Mutating a minibinder against the 70 kDa antigen of Phocoenobacter uteri

The target is the 70 kDa antigen of the bacterium Phocoenobacter uteri, and the sequence used here may represent just one of its domains.

Target sequence: MLGEIIEVCNYGYHVELSTDVVGLVHKSEITYFDRKPKTENYYKKGDKINVKLLKFNEQRVDLSIKQVEPNPYDIFIEQNQVGDVLNGVISNCVKFGYFVELVKGVEGLAHIKSNMNTQFNQGDRVSVEILSINNKKIALKVLK

The site is formed mostly by strands and loops, and the binder is a helical miniprotein of 68 residues.

Starting binder: GSEEEERQVEQLQDLANYLVMTKGKRLTMKDVREQRAELEEYSKGLSERARRRIMRRHYELAREVMNQ

The target presents a largely nonpolar patch made of Phe96, Phe99, Leu109, Leu131 and Ala139, along with polar His111, Asn134 and Asn135 and positively charged Arg35, Lys36 and Lys137. The binder meets this surface mainly through its first helix, with some help from its second.

All structures and binding effects described here come from computational prediction, and none has been measured in a laboratory. Each variant carries one new binder mutation and is compared with the baseline, meaning the best design so far.

1. Taken alone, the Glu38Asp variant is predicted to bind less tightly than the baseline. Glu38, in the binder's second helix, forms a hydrogen bond with target His111, whereas aspartate makes no lasting contact. It keeps the charge but is one carbon shorter, which suggests that reach matters. A new hydrogen bond from binder Asn17 to target Asn134 apparently does not compensate, and Glu38 stays.

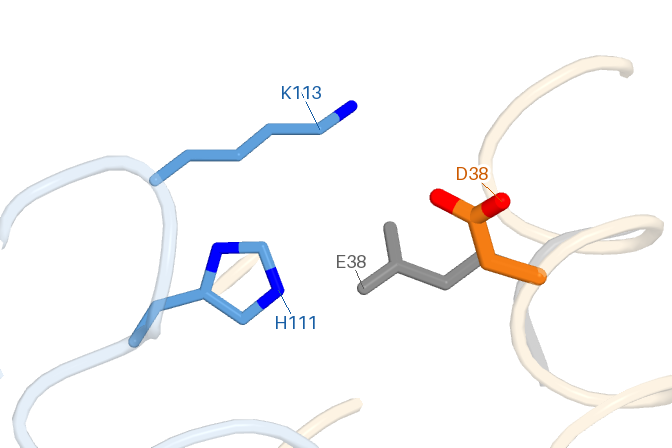
Glu38Asp beside target His111 and Lys113, with the old side chain in gray, the new one in orange and target residues in blue. Throughout, dashed lines are the polar contacts of just the one model drawn; the text follows the consensus of the predictions, so the two can differ.

2. For Leu15Phe, predicted affinity goes down. Leu15 sits in the first helix against target Phe96 and Leu109. Phenylalanine keeps both partners and adds target His111, so lost contacts cannot explain the result. The larger, rigid ring may simply fit the space less comfortably. The baseline keeps leucine.

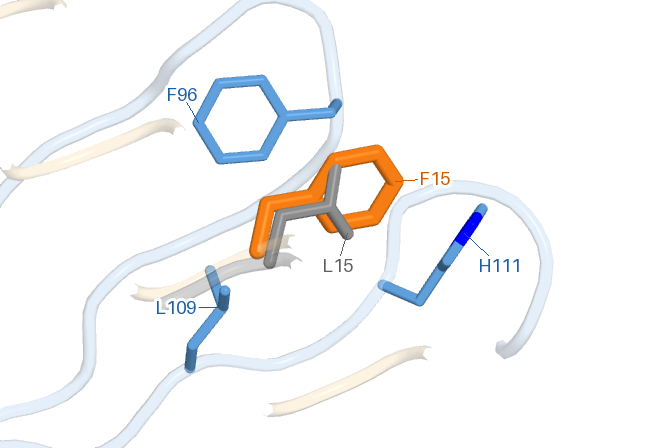
Leu15Phe with target Phe96, Leu109 and His111.

3. The sequence containing Leu61Val is expected to bind more loosely. Leu61, in the third helix, only grazes target Asn135, and valine has no steady partner. Binder Glu3 also stops resting against target Lys36. These small changes offer no clear explanation, though valine's poor fit to helices may contribute. The mutation is dropped.

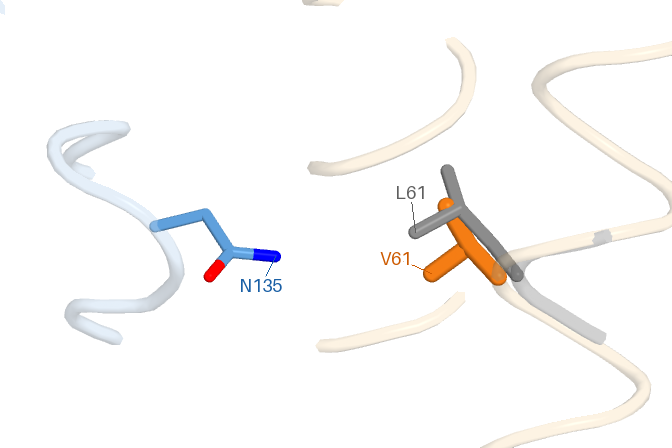
Leu61Val with target Asn135.

4. Relative to the baseline, Asn17Ile weakens the modelled association. Asn17, in the first helix, hydrogen-bonds to target Asn135 and lies against target Lys137. Isoleucine's side chain cannot form that bond, a plausible cost, but the variant cannot be placed reliably on the target, so its contacts are unknown. Asn17 is retained.

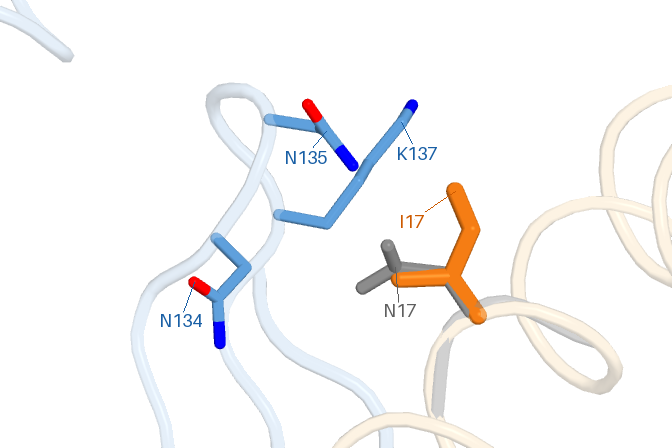
Asn17Ile with target Asn134, Asn135 and Lys137.

5. On its own, Asn17Lys is predicted to make binding far weaker. Again the model settles on no trustworthy arrangement. Replacing a short, neutral amide with a long, positive side chain could both break the bond to target Asn135 and repel target Lys137. The baseline stands.

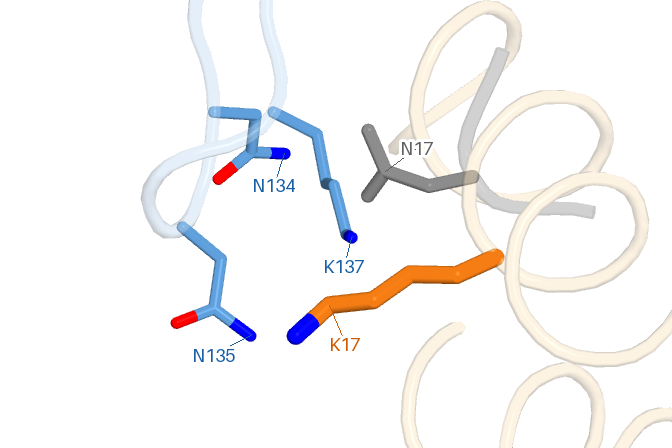
Asn17Lys with target Asn134, Asn135 and Lys137.

6. With Tyr18Leu, computed affinity falls. The first helix's Tyr18 rests on target Leu109, His111 and Ala139 and hydrogen-bonds to the backbone of target Leu140. Leucine keeps that packing and adds target Ala110, but loses the bond. Binder Thr22 also parts from target Leu131, and binder Glu3 from target Lys36. Nonpolar bulk alone seems insufficient, and tyrosine stays.

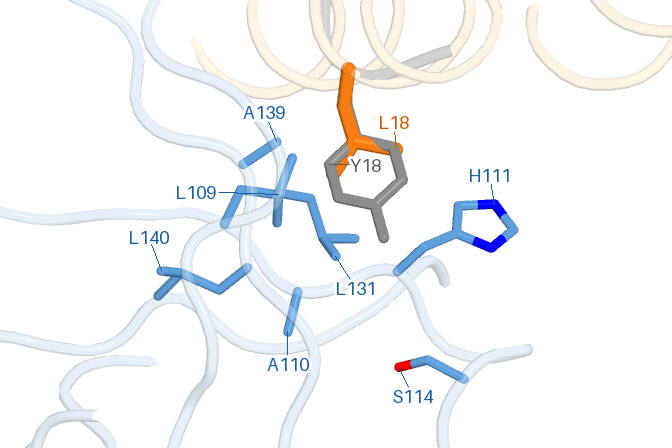
Tyr18Leu among target residues including Leu109, Ala110, His111, Ala139 and Leu140.

7. The sequence containing Gly1Ser is predicted to bind more tightly. Neither residue, in the loop at the binder's amino terminus, holds a contact with the target, and binder Glu3 even loses its salt bridge to target Lys36. The contacts do not explain the gain. Gly1Ser joins the baseline.

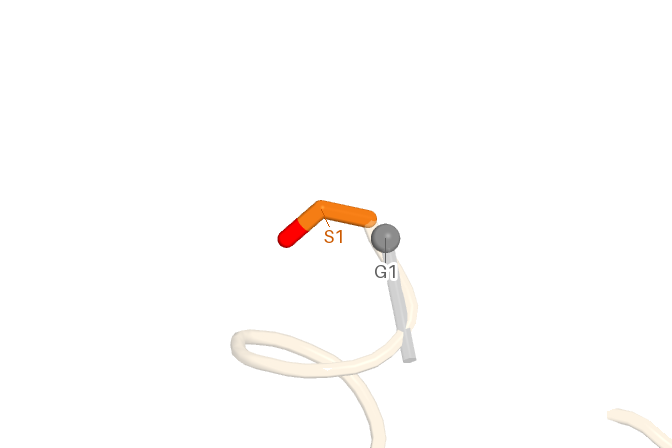
Gly1Ser, with no target residue near enough to be drawn.

8. Compared with that baseline, Leu15Ile greatly weakens the predicted association. Leucine nestles against target Phe96 and Leu109, while the isoleucine variant has no dependable placement. The two residues are the same size, but isoleucine branches next to the backbone, so shape is the likely issue. Leu15 remains.

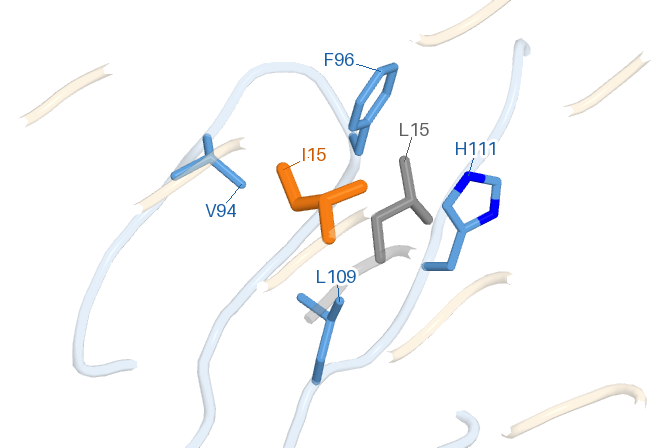
Leu15Ile with target Val94, Phe96, Leu109 and His111.

9. Taken alone, the Arg7Glu variant is expected to bind more tightly than the baseline. Arg7, in the first helix, merely brushes target Asn92, whereas glutamate forms a salt bridge with target Lys36. A negative charge probably suits this region, where target Arg35 adds further positive charge. Arg7Glu is carried forward with Gly1Ser.

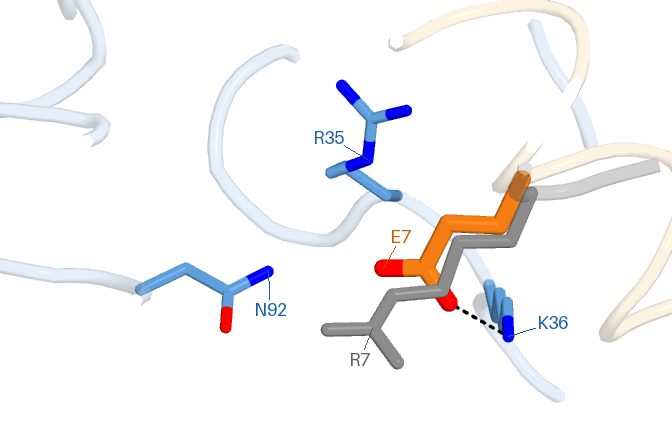
Arg7Glu with target Arg35, Lys36 and Asn92.

10. For Glu10Asp, predicted affinity stays about level. Glu10, in the first helix, forms a salt bridge with target Arg35. The shorter aspartate gives this up and only skims target Lys137. The bridge seems to add little, as is common when water competes for charged groups. With no gain, the baseline keeps Glu10.

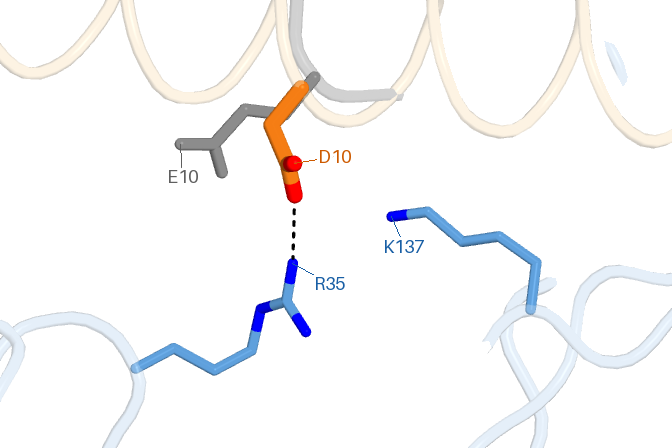
Glu10Asp with target Arg35 and Lys137.

11. The sequence containing Met21Leu binds far more loosely in the model. Met21, late in the first helix, lies against target Asn134, which leucine hardly reaches. Binder Asn17 also loses its hydrogen bond to target Asn135, and binder Tyr18 loses both its contact with target Ala110 and its bond to target Leu140. Methionine's long, flexible chain may help seat this whole stretch of helix, and it is kept.

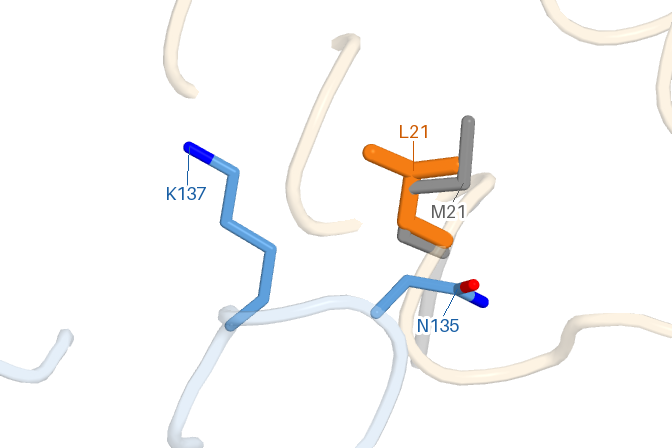
Met21Leu with target Asn135 and Lys137, the old binder superimposed on the new pose.

12. Relative to the baseline, Leu15Met weakens the computed association. Here leucine touches target Phe96, Leu109 and His111, and methionine touches the same residues, leaving the difference unexplained by contacts. A more flexible chain may cost more to hold still or fill the space less snugly. The mutation is set aside.

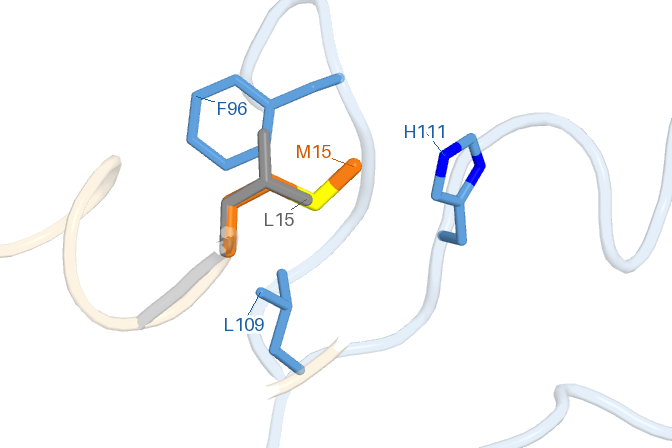
Leu15Met with target Phe96, Leu109 and His111.

13. By itself, Tyr18Phe is predicted to loosen binding. The ring still meets target Leu109, His111 and Ala139, and trades target Ala110 for Leu131, but the hydrogen bond to target Leu140 disappears. Binder Asn17 also switches its bond from target Asn135 to Asn134. Together with Tyr18Leu, this suggests that the hydroxyl helps position the helix. Tyr18 stays.

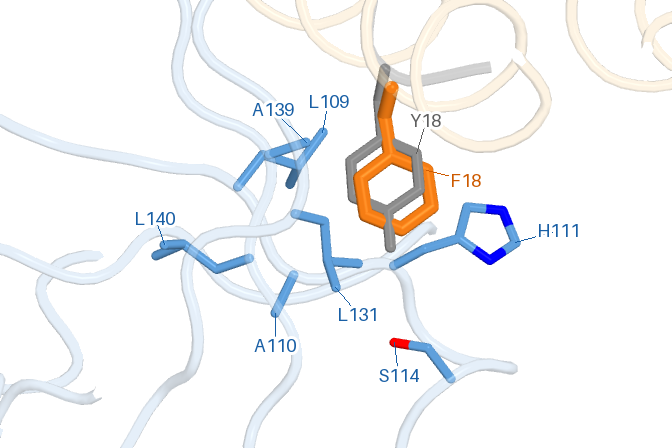
Tyr18Phe among target residues including Leu109, His111, Leu131, Ala139 and Leu140.

14. With Asp14Ser, predicted affinity rises. Both residues, midway along the first helix, sit against target Phe99 and Lys137, but serine adds a hydrogen bond to that lysine. Binder Tyr18 meanwhile exchanges target Ala110 for Leu131. A small, neutral hydroxyl may satisfy the lysine while sparing the cost of holding a charge beside a nonpolar ring. Asp14Ser enters the baseline.

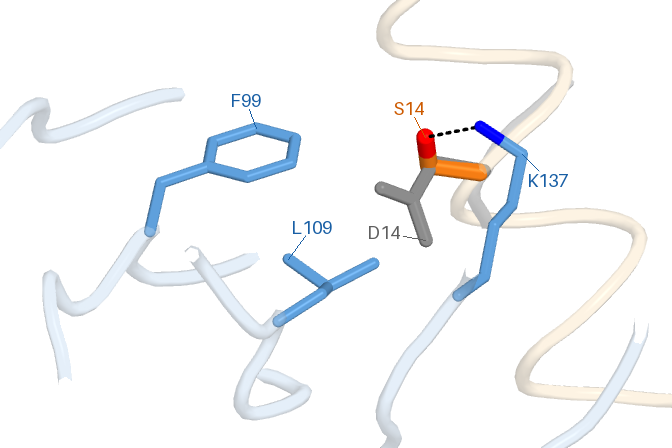
Asp14Ser with target Phe99, Leu109 and Lys137.

15. The sequence containing Met66Arg is expected to bind about as tightly as the baseline. This position near the end of the third helix makes no persistent target contact with either residue, which probably explains why added charge matters so little. Met66 is left in place.

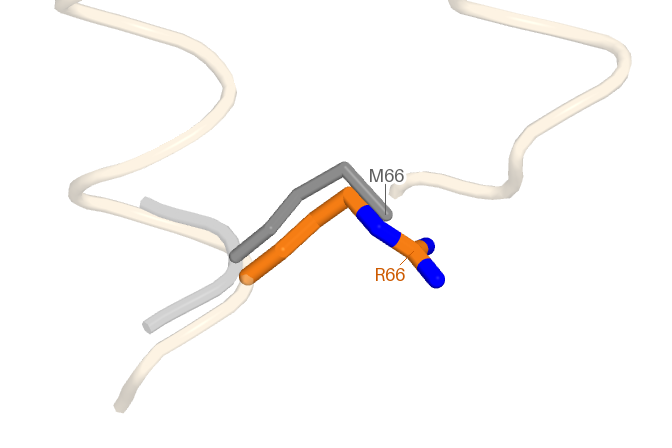
Met66Arg, with no target residue near enough to be drawn.

16. Against the baseline, Leu15Ala sharply weakens the modelled association. Alanine still touches target Phe96 but no longer reaches target Leu109, probably leaving a gap. Binder Asn17 moves its hydrogen bond from target Asn135 to Asn134. Binder Leu19 now meets target His111, and binder Glu38 gains a salt bridge to target Lys113, but these apparently cannot replace the lost fit. Leucine is retained.

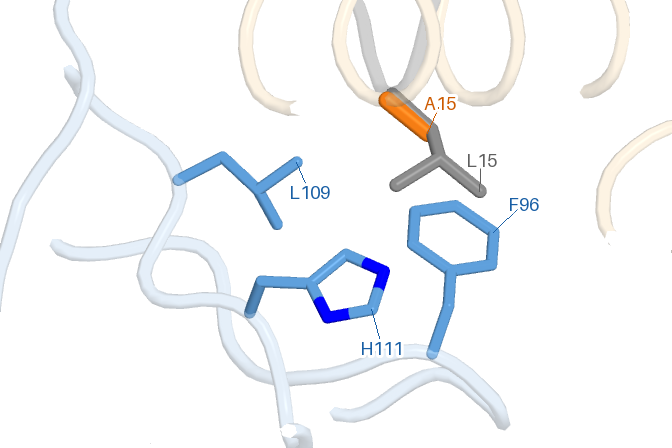
Leu15Ala with target Phe96, Leu109 and His111.

17. Taken alone, the Asn17Ser variant is predicted to bind less tightly than the baseline. Serine stays against target Lys137 but loses the hydrogen bond to target Asn135. Although polar, it is probably too short to stand in for the amide. The baseline is unchanged.

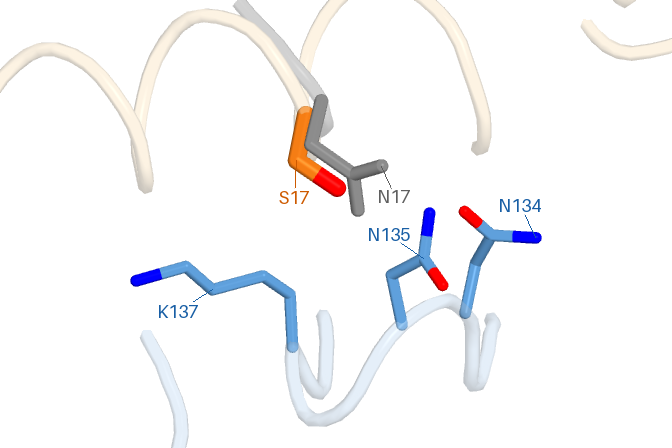
Asn17Ser with target Asn134, Asn135 and Lys137.

The best design combines Gly1Ser, Arg7Glu and Asp14Ser. It is predicted to bind far better than the starting binder, and its interface is modelled with confidence.

Final binder: SSEEEEEQVEQLQSLANYLVMTKGKRLTMKDVREQRAELEEYSKGLSERARRRIMRRHYELAREVMNQ

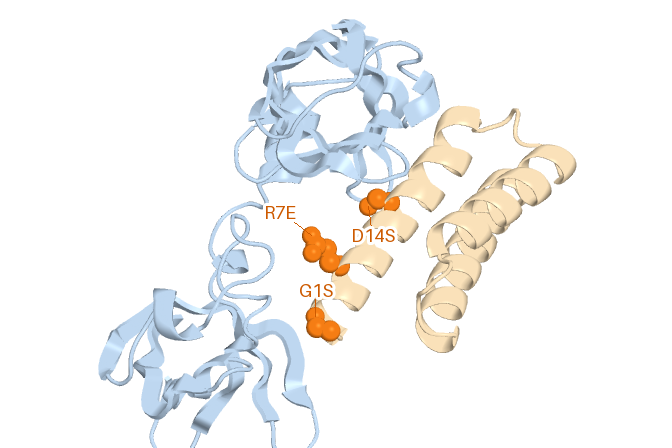
The final complex, with the target in pale blue, the binder in pale orange and the side chains introduced by Gly1Ser, Arg7Glu and Asp14Ser as orange spheres.

For this target, the predictions favor a first helix that covers the nonpolar patch with closely fitting side chains. Binder position 15 prefers leucine against target Phe96 and Leu109: phenylalanine and methionine fare worse, and isoleucine and alanine far worse. Binder position 18 prefers tyrosine to leucine or phenylalanine, although its hydrogen bond to target Leu140 is not seen in the final model and may not be the whole reason. Binder Gln11, Leu12, Thr22 and Tyr42 also cover the patch, but their preferences are untested.

Around that patch, the predictions favor binder Ser14 against target Lys137, binder Asn17 against target Asn135, binder Met21 against target Asn134 and binder Glu38 against target His111. Acidic residues suit the target's loop lysines, with binder Glu7 pairing with target Lys36 and, in the final model, binder Glu3 with target Lys27. Serine is favored at binder position 1 for no evident reason, while positions 10 and 66 tolerate the mutations tried.

The predictions argue against reshaping binder Leu15, removing the hydroxyl of Tyr18, replacing the amide of Asn17, putting leucine in place of Met21, or shortening Glu38 or Leu61. At these binder positions, even a chemically similar residue can lower predicted affinity.